Shaping a helical minibinder against RuvC

The target is RuvC, a nuclease that resolves Holliday junctions, here from an unclassified member of the Spirochaetota.

Target sequence: MASNQKILGIDPGYDIVGWSILNDNFKVENYGVIKTSPGEEFDERLLSIHRGLNNIIEEFKPNCAAVEKVFFQKNVKTAIPVAKAVGVILLTLKLKGIVYTEYSPTEIKHSVTGYGRATKDQIYFMMKKLLKLDSIEGPDDAADALAIAICHQISGKNLSLK

Starting design: SDSELDEDGKTRAERRRERREKRKELRENKKSVREVIRSKKEKRRELRELKKSTGDSATKEELKKKIRQLSIIIKVMKELLKELKAELKAL

Co-folded model of the target and the binder:
């Protein structure tokens, strides 16, 4: 029996996490961001990420996820909070039983445009055409999450074919 | 002269070098996109043949979905290729 794919795309972060819900044939269901408050303690901000992601999963019920790999930054102090936030994101996916795949930025660009050095404009051109959108609303993090979901749908890793 | 600055603060020599570099980049990008289009078309042909030979209705539906997905990707990538060709021609 054929199954409908519903991909949760995730652009990880500590201050802001991009997310997207993509159905078969590049149909966008919704997209947005989870923002954490700079005035809250570190662990409370991680809890906000967990709760926000959990709510998205409960509302949209994706059956798989695509997550961008985080590159190490020059400043260890800024890299560590992001790495811990990634840990929370992956744990939340595991707790909800959602199988995920991680993609590098180069893999995402290549899947969407055919080459890894694509400019932002070229990625947006492809995204708008694939998604049949005149514009992509909201912060760049949400658009990035859409690109990550598109990457996963193009890769074909969810098909059970011999 | 090659050393005179234009409105943007660039010499004639700098403009020529930038155009050559951009042209090389666009040609490389076009090649990559053409390779992906060819690969996707080949995969689509393979899936169409498999769909003809399979008897299982669930498998047929999964193949149909992937074939449609590949068709969408191919169409949009052909549009990107046209944009890259136009950009190269305008240099």
């Amino acid at each position: 029996m054929a199954s409908n794919q519903k991909i949760l795309g995730i652009d990880p972060g500590y201050d802001i996490v991009g997310w997207s819900i993509l159905n078969d044939n590049f149909k966008v269901e919704n997209y947005g961001v989870i923002k954490t408050s700079p005035g809250e303690e570190f662990d409370e901000r991680l809890l906000s990420i967990h709760r926000g992601l959990n709510n998205i999963i409960e509302e949209f019920k994706p059956n798989c996820a695509a997550v961008e790999k985080v590159f190490f930054q020059k400043n260890v102090k800024t890299a560590i909070p992001v790495a811990k936030a990634v840990g929370v994101i992956l744990l939340t996916l595991k707790l909800k039983g959602i199988v995920y795949t991680e993609y590098s930025p180069t893999e995402i660009k290549h899947s969407v445009t055919g080459y890894g050095r694509a400019t932002k404009d070229q990625i947006y051109f492809m995204m708008k055409k694939l998604l049949k959108l005149d514009s992509i609303e909201g912060p760049d993090d949400a658009a990035d999450a859409l690109a990550i979901a598109i990457c996963h749908q193009i890769s074909g890793k969810n098909l059970s074919l011999k | 002269s090659d050393s005179e600055l234009d409105e943007d603060g660039k010499t004639r020599a700098e403009r020529r070098r930038e155009r050559r570099e951009k042209r090389k980049e666009l040609r490389e990008n076009k090649k990559s996109v053409r390779e992906v289009i060819r690969s996707k078309k080949e995969k689509r042909r393979e899936l169409r043949e498999l769909k003809k030979s399979t008897g299982d209705s669930a498998t047929k539906e999964e193949l149909k979905k992937k074939i449609r997905q590949l068709s969408i990707i191919i169409k949009v990538m052909k549009e990107l290729l046209k944009e890259l060709k136009a950009e190269l021609k305008a240099l």

The 91-residue binder meets the target mainly through its second helix. Binder residues Ile72 and Ile73 rest on the target's Phe26, while Val76, Met77 and Leu80 cover a patch formed by the target's Thr113, Phe125, Met126, Lys129 and Leu130. From the first helix, Asn29 and Val33 reach the target's loop residue Tyr115.

All structures and outcomes here are computed, and none has been confirmed by experiment. Each design is made from, and compared with, the best one so far, called the working design. Mutations always refer to the binder.

Design 1. N29V is predicted to bind more weakly. Asn29, in the first helix, lies against the target's Tyr115, whereas valine only grazes the loop from Thr113 to Tyr115. Binder Val33 also loses Tyr115, and new contacts from binder Glu25 and Glu28 apparently do not compensate. Asn29 stays.

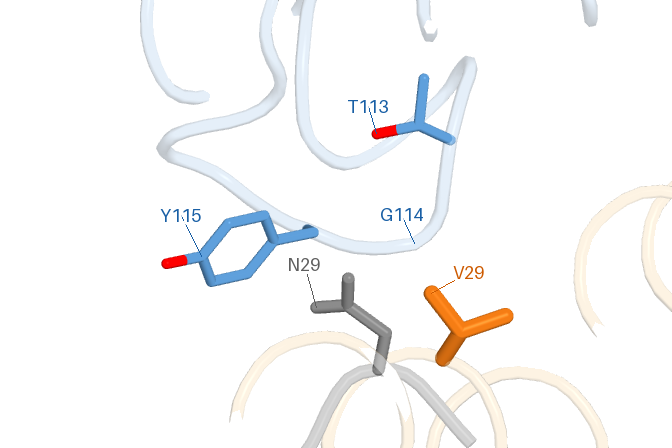
N29V beside target Thr113, Gly114 and Tyr115, with the old binder laid onto the new pose, the old side chain gray, the new one orange and target residues blue. Here and below, any dashes link polar atoms that lie close in one sampled model; the text counts only contacts that most of the models share.

Design 2. With Q69E, the binder is predicted to bind more tightly. Gln69, in the second helix, simply packs against the target's Gln153. Glutamate forms hydrogen bonds to that residue and to the backbone of target Asn25, which probably outweigh the cost of approaching the negatively charged target Asp24. This becomes the working design.

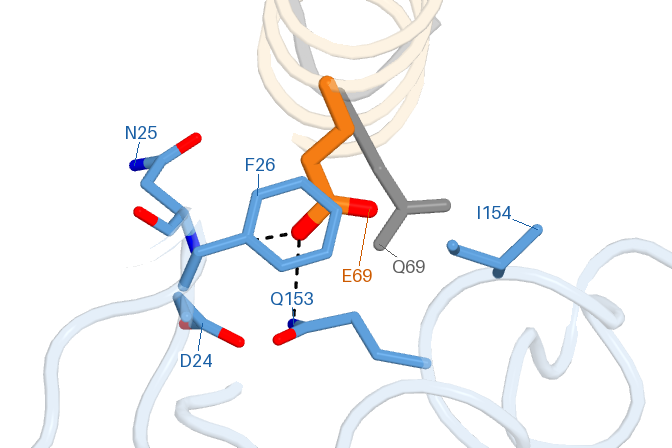
Q69E among target Asp24, Asn25, Phe26, Gln153 and Ile154.

Design 3. E61M leaves predicted binding about the same. Glu61, in the second helix, only brushes the target's Ala2, and methionine settles against it. A small nonpolar contact near the end of the target chain seems to be worth little, and the mutation is not kept.

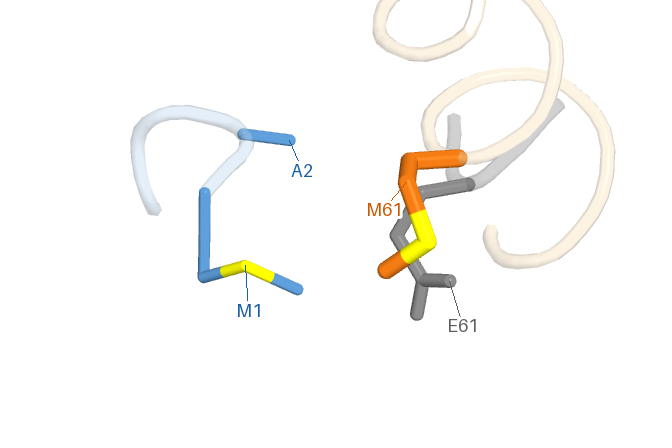
E61M next to target Met1 and Ala2.

Design 4. L80F with L84D is predicted to bind far more weakly. At position 80, phenylalanine keeps the target's Phe125 and gains Gln122, but loses leucine's contacts with Thr113 and Met126. One turn along, Leu84 lightly touches target Tyr115 and Gln122, while aspartate finds no lasting partner. Aspartate is a poor helix former and may unsettle this end of the interface, but the two effects cannot be separated here. Both mutations are dropped.

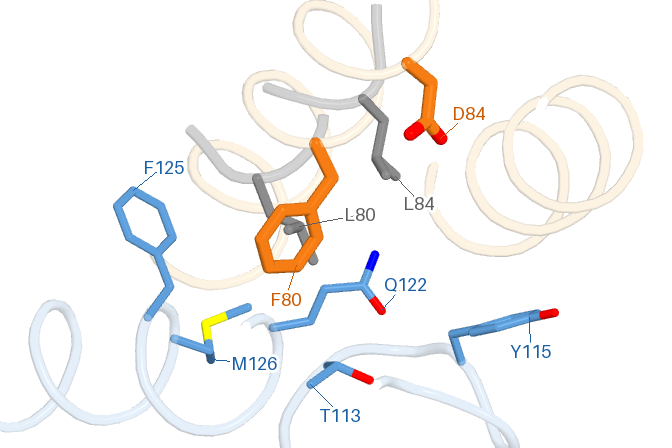
L80F and L84D with target Thr113, Tyr115, Gln122, Phe125 and Met126.

Design 5. V33T with L80F is predicted to bind more tightly. Threonine is close to valine in size but carries a hydroxyl, and it trades packing on target Tyr115 for a hydrogen bond to the backbone of Thr113. Phe80 now keeps leucine's partners, target Thr113, Phe125 and Met126, and adds Gln122. Binder Glu28 and Asn29 also gain hydrogen bonds, to target Tyr115 and Gln122 respectively. Neither mutation can take sole credit, though the result points toward Asp84 as the trouble in design 4. Both enter the working design.

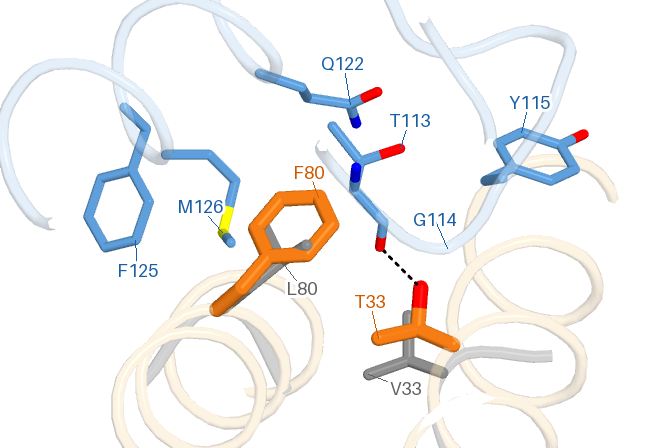
V33T and L80F with target Thr113, Gly114, Tyr115, Gln122, Phe125 and Met126.

Design 6. The prediction for V76L is far weaker binding. Val76 sits in the middle of the interface against the target's Met126, Lys129 and Leu130. With leucine there is no reliable model of the complex, so its contacts are unknown. A reasonable inference is that the longer side chain has no room between the helices. The working design keeps valine.

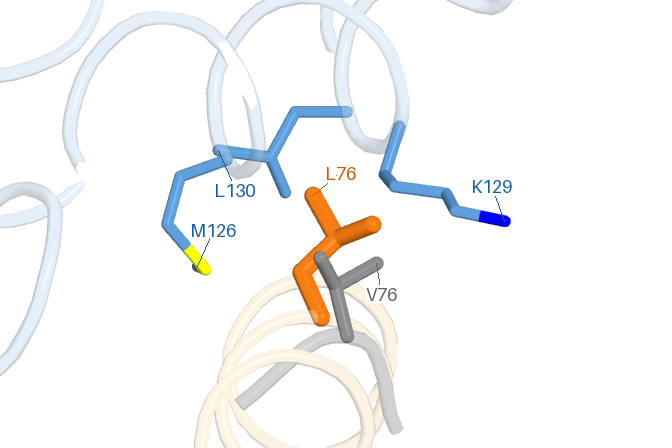
V76L laid onto the earlier design's pose, facing target Met126, Lys129 and Leu130.

Design 7. Together, N29V, R68K, E69R and V76A are predicted to bind more tightly. Val29 packs on target Tyr115 and Gln122, giving up asparagine's hydrogen bond to the latter, which binder Glu25 now reaches. Lys68 rests on target Asn25 as arginine did. Arg69 loses the hydrogen bond to the Asn25 backbone but removes the like-charge pairing with target Asp24, still packs on Phe26 and Gln153, and bonds to the Gln153 backbone. Ala76 retains target Met126 and Leu130 while releasing Lys129. Charge relief and an easier fit at position 76 are plausible causes, though neither is tested alone. All four mutations carry forward.

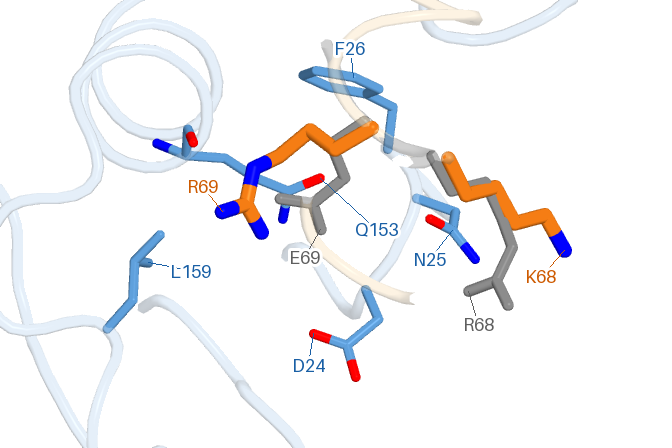
E69R and R68K near target Asp24, Asn25, Phe26, Gln153 and Leu159.

Design 8. E25S with E62R makes no clear difference to predicted binding. Serine loses the hydrogen bond from Glu25 to target Gln122, and arginine loses the faint contact of Glu62 with target Ser3. Neither new residue holds on to the target, which suggests that both positions are peripheral. The working design stands.

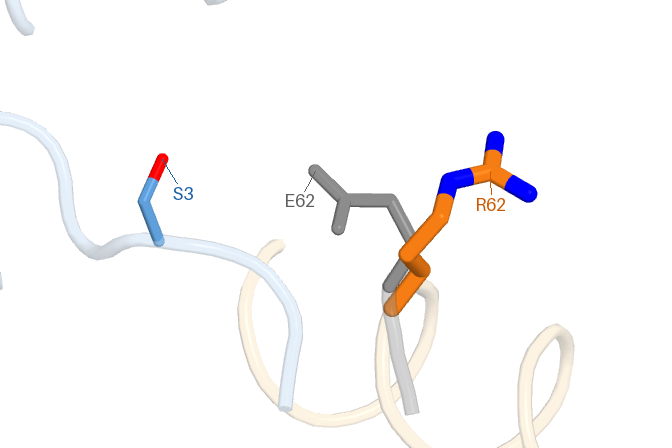
E62R near target Ser3.

Design 9. The reversal V29N is predicted to bind about as tightly as the working design. Asparagine keeps valine's packing on target Tyr115 and takes over the hydrogen bond to Gln122 from binder Glu25. So N29V probably did not drive the gain in design 7, and its cost in design 1 seems to depend on the surrounding residues. Val29 stays.

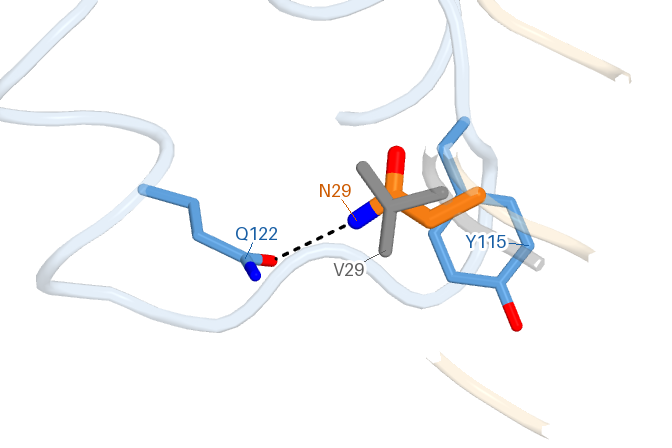
V29N with target Tyr115 and Gln122.

Design 10. I73E with E79W is predicted to bind more weakly. Glu73 touches the same target residues as isoleucine, Phe26 and Ile154, but puts a charge against nonpolar side chains. Trp79 packs on target Lys129 where glutamate formed a salt bridge. Either change could account for the loss, and neither is kept.

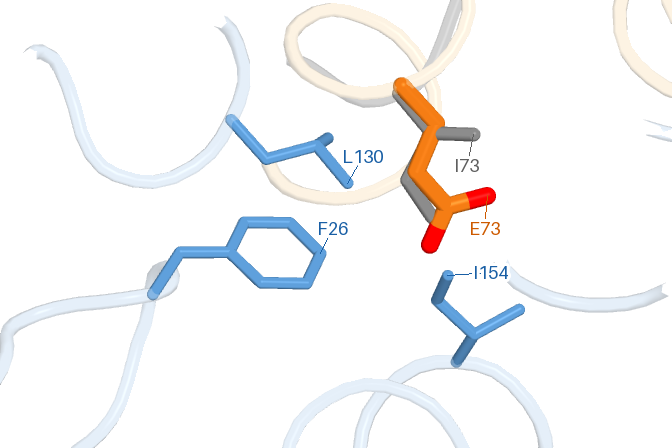
I73E against target Phe26, Leu130 and Ile154.

Design 11. For T33H, V36R, E62Y and E79N, predicted binding is far weaker. No trustworthy pose emerges, so only the former contacts are known. Thr33 bonds to the backbone of target Thr113 and Val36 lies on Gly114, close approaches that bulky histidine and arginine might obstruct. Asn79 lacks the charge to form a salt bridge with target Lys129, while Tyr62 replaces a residue that hardly meets the target. The cause remains uncertain, and all four are discarded.

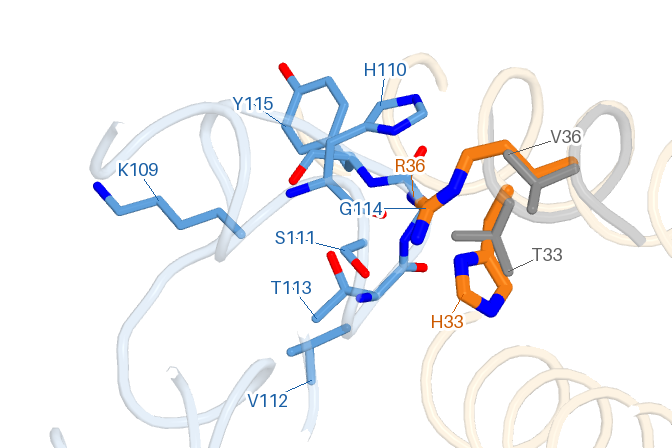
T33H and V36R laid onto the earlier design's pose, beside the target stretch from Lys109 to Tyr115.

Design 12. The set E25H, V29E, R69M and F80W is predicted to bind far more weakly. His25 loses the hydrogen bond to target Gln122, and Glu29 keeps only Tyr115. Met69 preserves arginine's packing but cannot make its hydrogen bond to the target Gln153 backbone. Trp80 retains target Gln122 and Phe125 but loses Thr113 and Met126, perhaps because the larger ring cannot seat as deeply. Binder Glu28 and Thr33 also let go of the target loop. The losses are widespread, and nothing is carried forward.

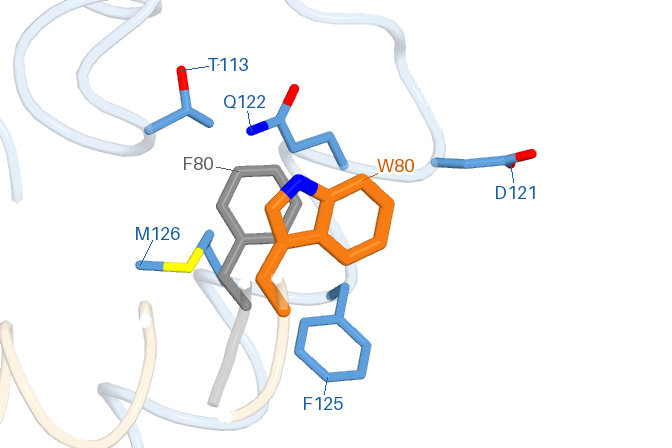
F80W with target Thr113, Asp121, Gln122, Phe125 and Met126.

Design 13. E25A has essentially no effect on predicted binding. Alanine removes the hydrogen bond to target Gln122 and makes no stable contact in its place. As design 8 suggested, this bond appears dispensable, perhaps because water can satisfy both partners. The working design is unchanged.

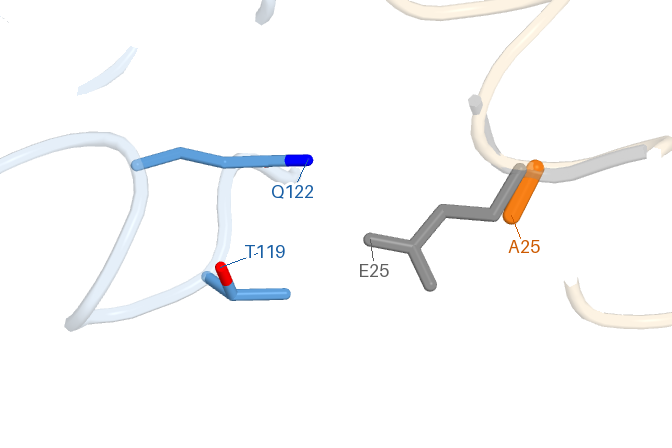
E25A near target Thr119 and Gln122.

Design 14. Combining E25N, E62Q, E79M and F80Y gives a design predicted to bind far more weakly. Asn25 of the binder keeps the hydrogen bond to target Gln122, and Gln62 picks up target Ala2 and Leu161. Met79 replaces the salt bridge to target Lys129 with packing. Tyr80 has the same partners as phenylalanine but brings a hydroxyl into a largely nonpolar site. Binder Val29, Ser32 and Met77 also lose contacts. Since positions 25 and 62 have tolerated other changes, 79 and 80 are the likelier causes. None of the mutations is kept.

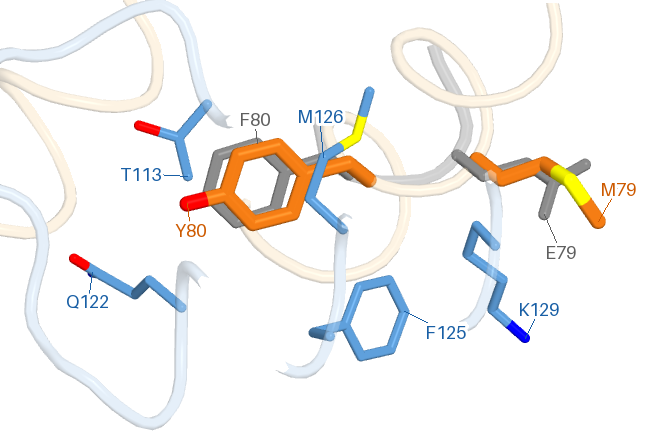
F80Y and E79M with target Thr113, Gln122, Phe125, Met126 and Lys129.

Design 15. With K65L and K68Q, predicted binding holds roughly steady. Lys65 only skims the target's Ala2, Ser3 and Asn4, and leucine skims Asn25 instead. Gln68 touches that same asparagine more lightly than lysine does, while binder Arg69 gains a salt bridge to target Asp24. These changes may offset one another or simply matter little, and they are not adopted.

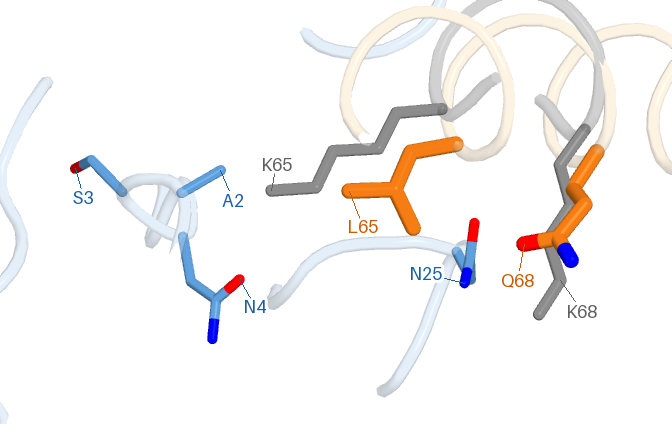
K65L and K68Q near target Ala2, Ser3, Asn4 and Asn25.

The best design overall is design 7, which differs from the start by N29V, V33T, R68K, Q69R, V76A and L80F. It is predicted to bind far more tightly than the starting design, with a confidently modelled interface.

Final design: SDSELDEDGKTRAERRRERREKRKELREVKKSTREVIRSKKEKRRELRELKKSTGDSATKEELKKKIKRLSIIIKAMKEFLKELKAELKAL

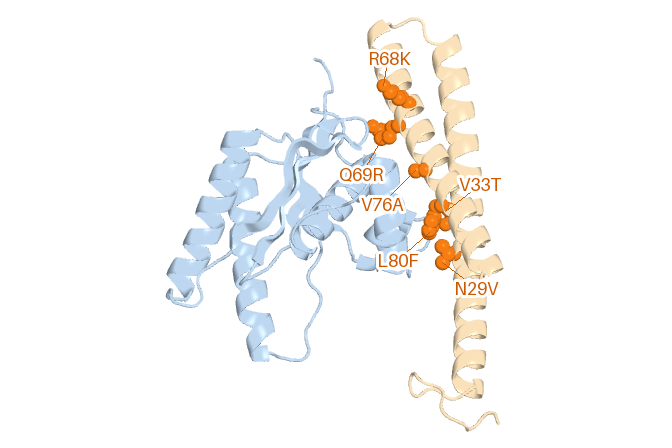
The whole final complex, with the target pale blue, the binder pale orange and the side chains that differ from the start as orange spheres.

The predictions favor a nonpolar face on the binder's second helix: Ile72 and Ile73 on target Phe26, a small residue at 76 against Met126 and Leu130, Met77 on Thr113, and phenylalanine at 80 spanning Thr113, Gln122, Phe125 and Met126. At its borders they favor a side chain at 69 that can hydrogen bond to target Gln153, and glutamate at 79 beside Lys129, although position 79 is never changed alone. On the first helix, the favored design follows the target's Thr113 to Tyr115 loop with Glu28 and the compact residues Ser32, Thr33 and Val36, and accepts either valine or asparagine at 29. Binder positions 25, 61, 62, 65 and 68 appear forgiving.

The clearest thing to avoid is added bulk at position 76. On weaker evidence, because these mutations come in groups, the predictions also disfavor a charge at 73, tryptophan or tyrosine at 80, aspartate at 84, and large side chains at 33 and 36.